Client: The target is component IIA of a Lactobacillus PTS family glucitol/sorbitol porter: MKWKAKILEVGKQAIDPRENIIIMFGNNATDELMNVSVIQEFDKDNSLDNFIFEKGDQVKINDHLYKALGAGRLVADDMKEMGHVTLVFIDQVPEQLMKNAIYLQKSDEETIPNFKVNDEIEYIHGEELN

The starting design is an antibody Fv, numbered sequentially along each chain: VH: QVQLVQSGAEVKKPGASVKVSCKASGYTFTDYYIHWVRQAPGQGLEWMGNIDLKSGKTNYAEKFKNRVTMTRDTSISTAYMELSRLRSDDTAVYYCARSYGTTRFDYWGQGTLVTVSS VL: DIVMTQSPLSLPVTPGEPASISCRSSQNLDKFLAVLLIEWYLQKPGQSPQLLIYKLFVRASGVPDRFSGSGSGTDFTLKISRVEAEDVGVYYCFQGLTKNKTFGQGTKVEIK

Computed backbone of the complex, before any changes:
């Protein structure tokens, strides 16, 4: 199953290449949330009602595919309600997960995504792994 | 080298107004916000409000919104905070601080002592 | 408005020891979810405040790795793994989530 979104806005403080986190948020974020978030809008064809994401799933950002090392227990609900997830780019997952985070595999030598308006992100559960 | 240089100390009587200036240098002034934060003697930090230096749009803490005015003059890279109807409990050091967005105060002015005494 | 409540208000330390400062919000910040717009500031004696931590756990430029932030819900913590003499001052937590931004009341860290 896949859920595809287009990037509508990138907050002034959303991305710093020296950091390892990016906050994704839906189109109804407050000004304060938008300032620190990348605003995503999902295709109308894909209902978020069935959104599910877990370890081993994948996130595709433009042409780069990231393997999920873990996902917090509130990710599915937050995505359904607000289009929200925190992306954490790391080599090894911590023992305790942030409730609203997806942990994506990235080596220290790679840079985090530099989202631009009209970029695409896909959340992929299941079959792409096979 | 980013700098925020504030105007000098002021002594005021209750009921008066004070206008504190904050002159910025070393960066593109209009790309940033200026926030005003005060600290009463022996007390903690209190956020008063901010101004978007490009648009001039302001956002004031509810406590101050009827008494504070924040402005800027982009031609001299200077922000201003004016507080009216001063009371003795307005005695504080007033700081300006910049941020690129609405948070993260990465550079601060030196502070301006305003003393309100009868 | 969100009230930020720090404890302890005074924290005497011996250099080389760990230190921990708590900050509690008046509202559960999990329900704002993306927003751990929790920041920490240090005001050294006689100085203006300086940014230490933003986004709950991200160190500002030039901040040593002995400083770390964490938390969820209503409870947030700044830890110093090994206190140094230069770490004395007043530490403030801060929330930038709402339009009316607020600081905690401060925690004074001083050498015993």
């Amino acid at each position: 199953m896949k859920w595809k979104a287009k990037i509508l806005e990138v907050g002034k403080q959303a991305i710093d290449p020296r950091e390892n986190i990016i906050i994704m948020f839906g189109n109804n974020a407050t000004d304060e949330l938008m300032n620190v978030s990348v605003i995503q809008e999902f295709d109308k064809d894909n209902s978020l009602d069935n959104f599910i994401f877990e370890k081993g799933d994948q996130v595709k950002i433009n042409d780069h595919l990231y393997k999920a090392l873990g996902a917090g227990r509130l990710v599915a609900d937050d995505m359904k309600e607000m289009g929200h997830v925190t992306l954490v780019f790391i080599d090894q997952v911590p023992e305790q997960l942030m409730k609203n985070a997806i942990y994506l595999q990235k080596s220290d030598e790679e840079t985090i995504p530099n989202f631009k308006v009209n970029d695409e992100i896909e959340y992929i559960h299941g079959e792409e792994l096979n | 080298q980013v700098q925020l240089v504030q105007s000098g100390a002021e002594v005021k009587k209750p009921g008066a107004s004070v206008k504190v200036s904050c002159k910025a240098s070393g960066y593109t002034f209009t790309d940033y916000y200026i926030h005003w934060v005060r600290q009463a003697p022996g007390q903690g930090l209190e956020w008063m409000g901010n101004i978007d230096l490009k648009s001039g749009k302001t956002n004031y803490a509810e406590k101050f919104k009827n008494r504070v005015t924040m402005t800027r003059d982009t031609s001299i890279s200077t922000a201003y905070m004016e507080l009216s109807r001063l009371r003795s409990d307005d005695t504080a050091v007033y700081y300006c601080a910049r941020s690129y967005g609405t948070t993260r105060f990465d550079y601060w002015g030196q502070g301006t002592l305003v003393t309100v005494s009868s | 408005d969100i009230v930020m409540t720090q404890s302890p208000l005074s924290l005497p330390v011996t250099p080389g020891e760990p230190a921990s400062i708590s900050c509690r919000s008046s509202q559960n910040l999990d329900k704002f979810l993306a927003v751990l717009l929790i920041e920490w500031y240090l005001q050294k004696p006689g100085q203006s405040p300086q940014l230490l931590i933003y986004k709950l756990f991200v160190r500002a430029s030039g901040v040593p790795d002995r400083f770390s932030g964490s938390g969820s819900g209503t409870d947030f913590t700044l830890k110093i793994s090994r206190v140094e003499a230069e770490d004395v001052g007043v530490y403030y937590c801060f929330q930038g989530l709402t339009k009316n931004k607020t600081f905690g009341q401060g925690t004074k860290v001083e050498i015993k």

How does it sit?

Consultant: All structures here, and all verdicts on whether binding rises, falls or holds, are computed rather than measured. The heavy chain makes mostly polar contacts: Asp31 and Tyr100 meet target Lys12, Thr102 meets target Asn35, and Thr103 and Arg104 meet target Gln13. Light CDR-L1 lies across target Leu33, Val36 and His84, while light Tyr54, Lys55 and Phe57 cover target Glu19, Ile21 and Met98.

Client: Is binding enhanced by changing heavy Gly101 to Ser?

Consultant: No, predicted binding is greatly diminished. This CDR-H3 glycine only grazes target Gln13 and Asn35, yet with serine no reliable pose emerges. The loop may need glycine's flexibility or small size.

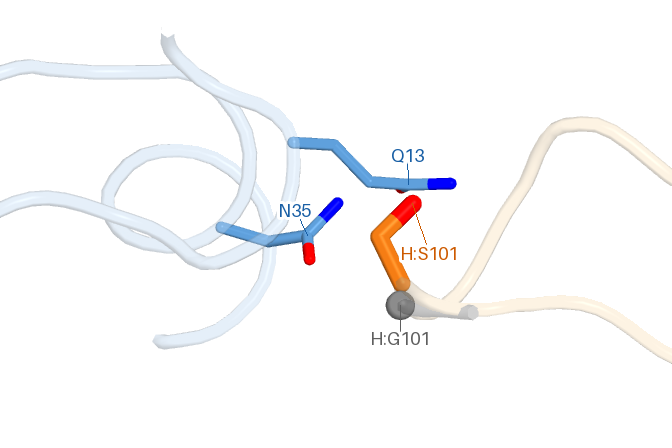
Heavy Gly101 to Ser is overlaid on the earlier pose near target Gln13 and Asn35, with the old residue gray, the new orange and the target's blue. Throughout, dashed lines are the polar contacts of just the one model drawn; the discussion ignores those that don't recur across predictions.

Client: Does heavy Gly101 to Tyr improve binding, or is it a liability?

Consultant: It's a severe predicted liability, again leaving the pose uncertain. Since both a small and a large side chain fare badly, there may be little room for any beside target Gln13 and Asn35.

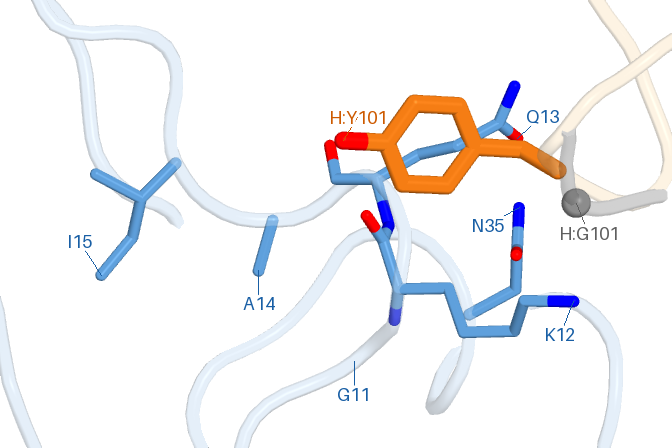
Heavy Gly101 to Tyr is overlaid on the earlier pose near target Lys12, Gln13, Ala14 and Asn35.

Client: Should heavy Tyr100 to Phe bind worse than the running best?

Consultant: No, it is predicted to bind about the same. Phenylalanine keeps this CDR-H3 position's backbone hydrogen bond and packing with target Lys12, suggesting the hydroxyl is dispensable. It adds contact with target Gln13, and light Lys31 gains a salt bridge to target Glu81, without net benefit. Tyrosine stays.

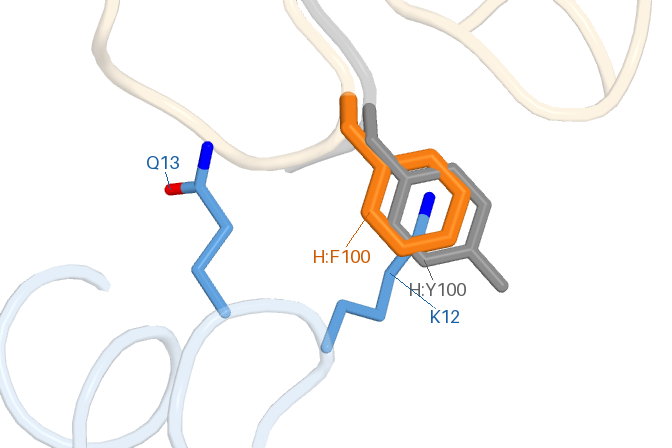
Heavy Tyr100 to Phe is shown with target Lys12 and Gln13.

Client: Does heavy Tyr33 to Glu make this a weaker binder?

Consultant: Yes, weaker, by prediction. The CDR-H1 tyrosine just brushes target Lys12. Glutamate could in principle pair with that lysine, but makes no lasting target contact. The contacts hardly explain the loss; perhaps the ring supports neighboring loops.

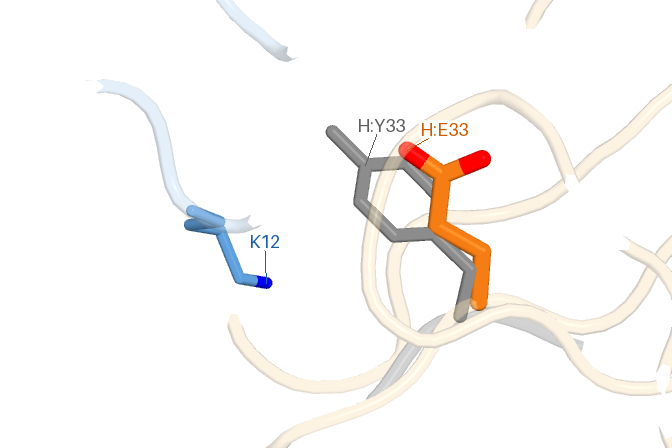
Heavy Tyr33 to Glu is shown with target Lys12.

Client: Is heavy Thr102 to Ala predicted to strengthen or weaken binding?

Consultant: It is predicted to weaken it. In CDR-H3, threonine hydrogen-bonds to target Asn35. Alanine lacks the hydroxyl for that bond, which may be why the variant cannot be placed with confidence.

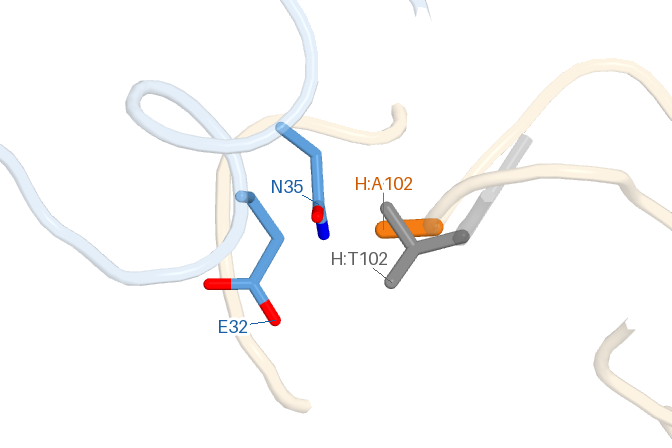
Heavy Thr102 to Ala is shown with target Glu32 and Asn35.

Client: Does light Tyr54 to Arg reduce the binder's hold on the target?

Consultant: Yes, the modelled hold is reduced. This framework tyrosine lies against target Glu19 and hydrogen-bonds to it. Arginine offers a complementary charge but yields no dependable pose, so the ring's fit probably matters more than added charge.

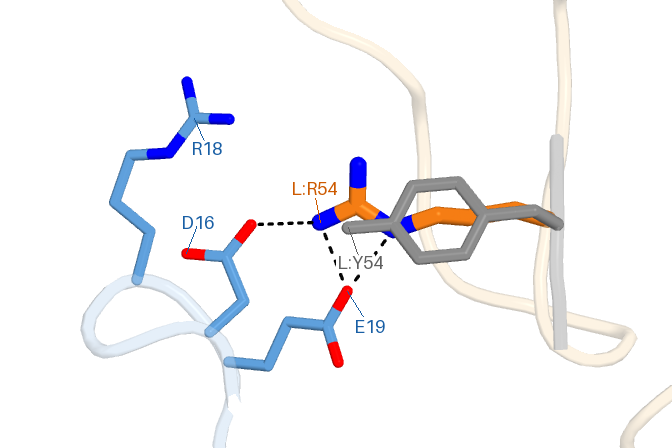
Light Tyr54 to Arg is shown with target Asp16, Arg18 and Glu19.

Client: Is binding enhanced by light Leu37 to Thr?

Consultant: No, it is expected to be sharply diminished. This CDR-L1 leucine rests against target Val36, and with threonine the docking becomes uncertain. A shorter, more polar side chain likely covers that hydrophobic spot poorly.

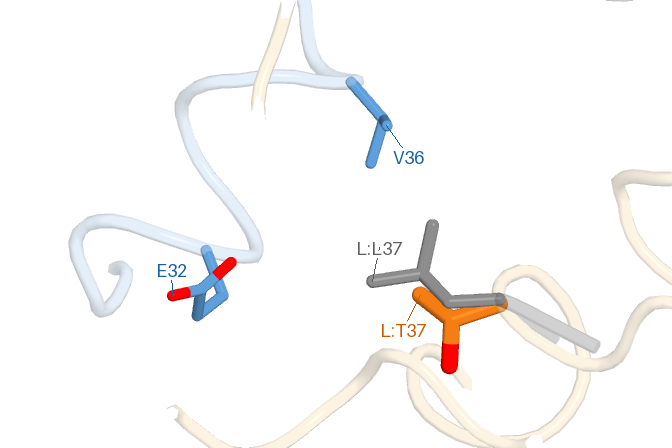
Light Leu37 to Thr is shown with target Glu32 and Val36.

Client: Does light Leu33 to Ala improve binding, or is it a liability?

Consultant: It improves predicted binding, so this variant replaces the starting design as the running best. Leucine leans on target His84 and makes a backbone hydrogen bond with target Asn100. Alanine instead contacts target Ile23 and makes its backbone bond with His84. Less bulk may let CDR-L1 settle more comfortably.

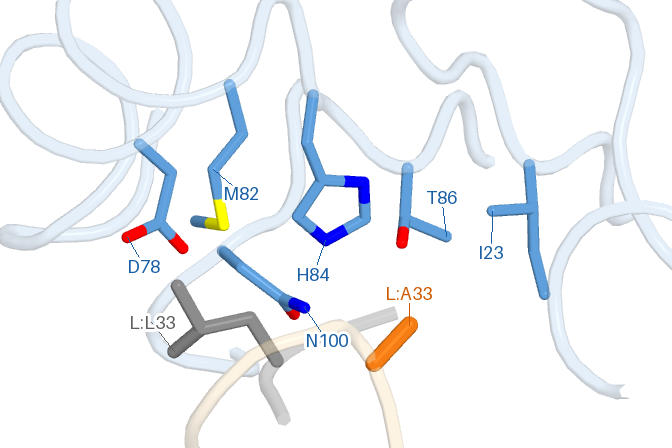
Light Leu33 to Ala is shown with target Ile23, His84 and Asn100.

Client: Should heavy Thr102 to Gly bind worse than that running best?

Consultant: Yes, it is computed to bind worse. Threonine packs against target Asn35 and bonds to it through side chain and backbone, whereas glycine offers only a backbone bond with target Gln13. The salt bridge from light Lys101 to target Glu32 also disappears. Together with the alanine step, this suggests that threonine's grip on Asn35 matters.

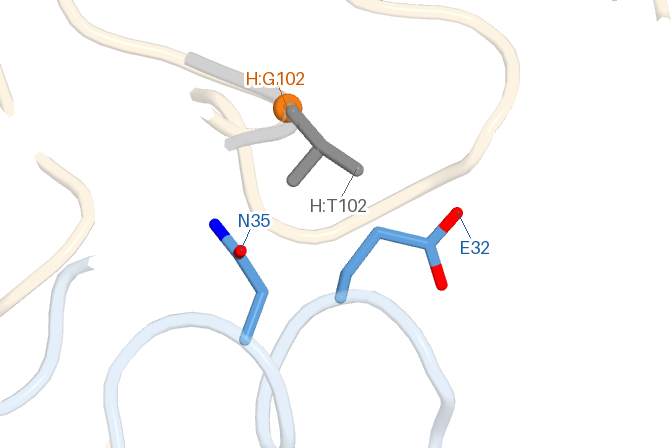
Heavy Thr102 to Gly is shown with target Glu32 and Asn35.

Client: Does light Leu37 to Tyr make it a weaker binder?

Consultant: Yes, far weaker in the prediction. Leucine's contact with target Val36 gives way to an unresolved pose. With threonine also faring badly, the site seems to need leucine's particular size and nonpolar character.

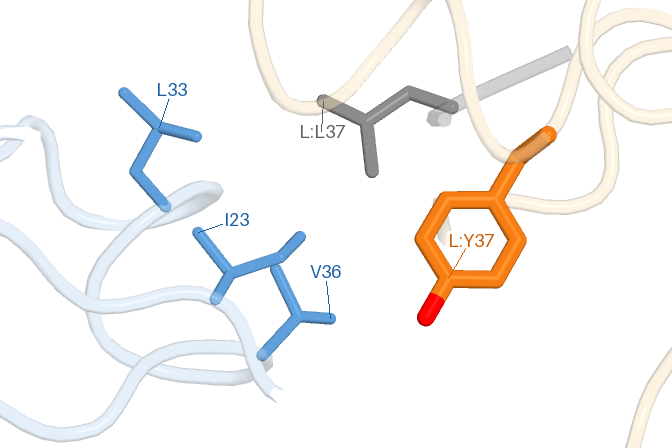
Light Leu37 to Tyr is shown with target Ile23, Leu33 and Val36.

Client: Is heavy Arg104 to Ile predicted to strengthen or weaken binding?

Consultant: It is predicted to strengthen it, and the substitution is carried forward. In the running best, arginine lies along target Gln13 and bonds to its backbone, though its starting salt bridge to target Glu19 is already absent. Isoleucine scarcely reaches Gln13, but heavy Gly101 gains a backbone bond to that residue, and light Leu37 gains contact with target Leu33. The benefit is plausibly indirect, through how CDR-H3 sits.

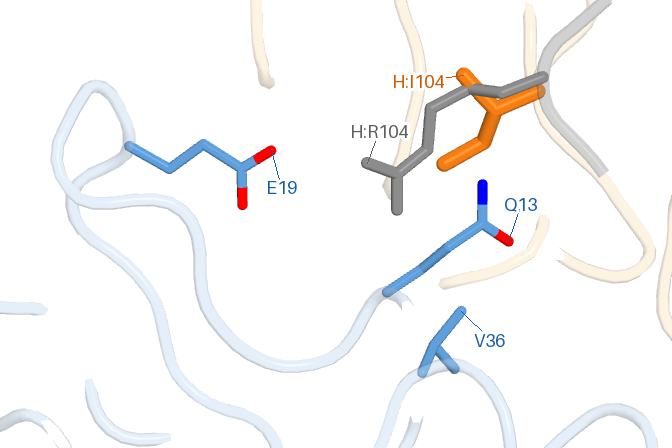
Heavy Arg104 to Ile is shown with target Gln13, Glu19 and Val36.

Client: Does light Lys55 to Tyr reduce the hold on the target?

Consultant: Yes, the predicted hold is greatly reduced. At this CDR-L2 position, both residues bond to the backbone of target Gln13 and touch target Ile21 and Val36. Only lysine forms the salt bridge with target Glu19, which points to the lost charge pair as the cause.

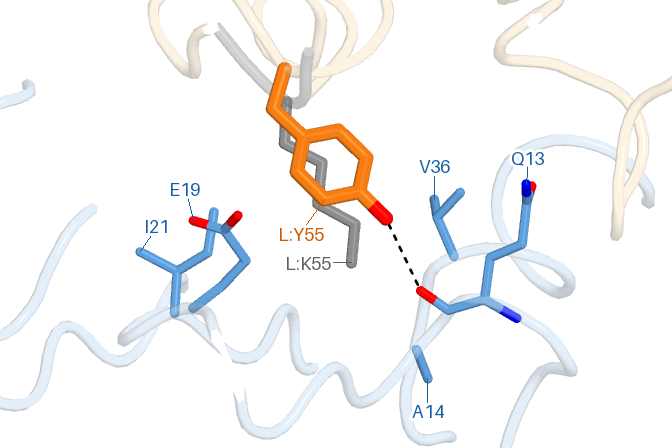
Light Lys55 to Tyr is shown with target Gln13, Glu19, Ile21 and Val36.

Client: Is binding enhanced by light Val35 to Thr?

Consultant: No, computed binding is essentially unaltered, and valine stays. This CDR-L1 valine only skims target Asn100, and the similarly shaped threonine has no consistent partner, so little seems to be at stake in this pose.

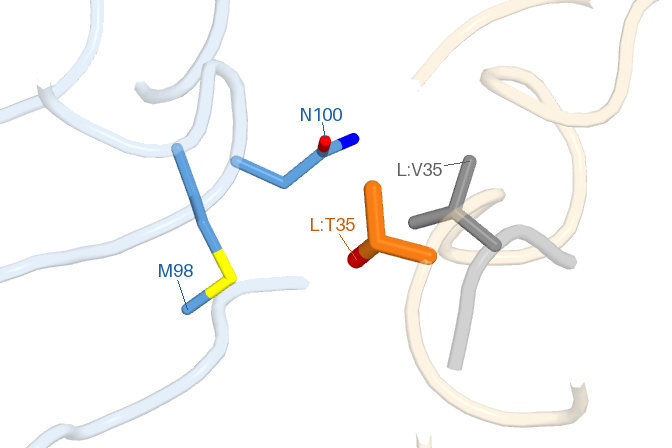
Light Val35 to Thr is shown with target Met98 and Asn100.

Client: Does heavy Thr103 to Arg improve binding, or is it a liability?

Consultant: It's predicted to be a major liability. Arginine keeps the backbone bond with target Gln13 and adds contact with target Val36. However, among other shifts, heavy Gly101 loses its bond to Gln13 and light Leu37 loses target Leu33. The long side chain may disturb how CDR-H3 and CDR-L1 share this surface.

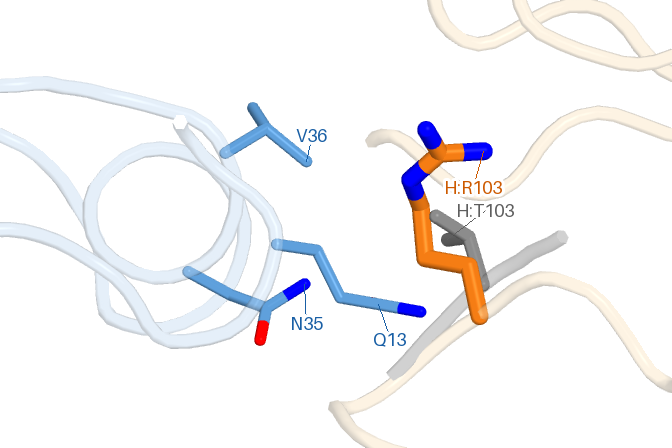
Heavy Thr103 to Arg is shown with target Gln13, Asn35 and Val36.

Client: Should light Ala34 to Arg bind worse than the running best?

Consultant: No, it is expected to bind better, and it is kept. Alanine has no stable target contact in the running best, while arginine forms salt bridges with target Asp78 and Glu81. Nearby, light Ala33 and Leu36 give up contacts as light Phe32 gains target Phe25, Asn28 and Leu33. Both the pairing with this acidic helix and the repacking of CDR-L1 may contribute.

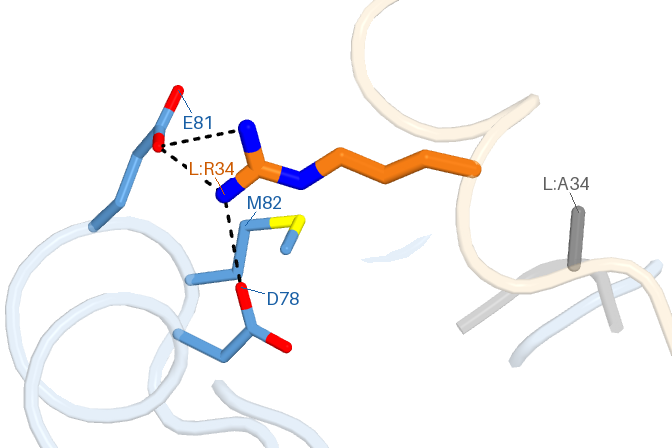
Light Ala34 to Arg is shown near target Asp78, Glu81 and Met82, with the old binder overlaid on the new pose.

Client: Which design is best overall?

Consultant: The one combining light Leu33 to Ala, heavy Arg104 to Ile and light Ala34 to Arg. It is predicted to bind far better than the start, with a confidently modelled interface: VH: QVQLVQSGAEVKKPGASVKVSCKASGYTFTDYYIHWVRQAPGQGLEWMGNIDLKSGKTNYAEKFKNRVTMTRDTSISTAYMELSRLRSDDTAVYYCARSYGTTIFDYWGQGTLVTVSS VL: DIVMTQSPLSLPVTPGEPASISCRSSQNLDKFARVLLIEWYLQKPGQSPQLLIYKLFVRASGVPDRFSGSGSGTDFTLKISRVEAEDVGVYYCFQGLTKNKTFGQGTKVEIK

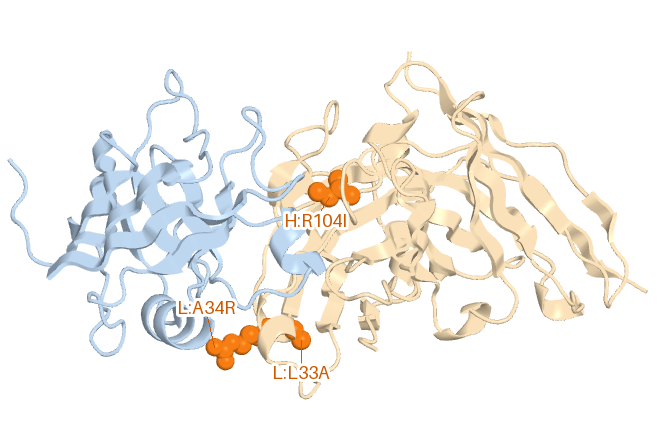
The whole final complex shows the target in pale blue, the binder in pale orange and the substituted side chains as orange spheres.

Client: What does this target want from a binder?

Consultant: The predictions favor positive charge at particular places: light Lys55 against target Glu19, and light Arg34 against target Asp78 and Glu81. They favor tyrosine at light 54, also on Glu19, and leucine at light 37 on target Val36. In the final model, light Phe32, Val35 and Phe57 cover further hydrophobic surface, although threonine at light 35 is tolerated in an earlier pose.

Along target Lys12, Gln13 and Asn35, they favor a CDR-H3 rich in backbone hydrogen bonds, with tyrosine or phenylalanine at heavy 100, glycine at 101 and threonine at 102 and 103. Alanine is preferred to leucine at light 33, and isoleucine to arginine at heavy 104.

They argue against adding a side chain at heavy 101, trimming heavy Thr102, putting glutamate at heavy 33, swapping light Leu37 for a smaller or larger polar residue, or removing the charge of light Lys55. Arginine is disfavored at light 54 and heavy 103, so added charge appears to help only where it both fits and finds a partner.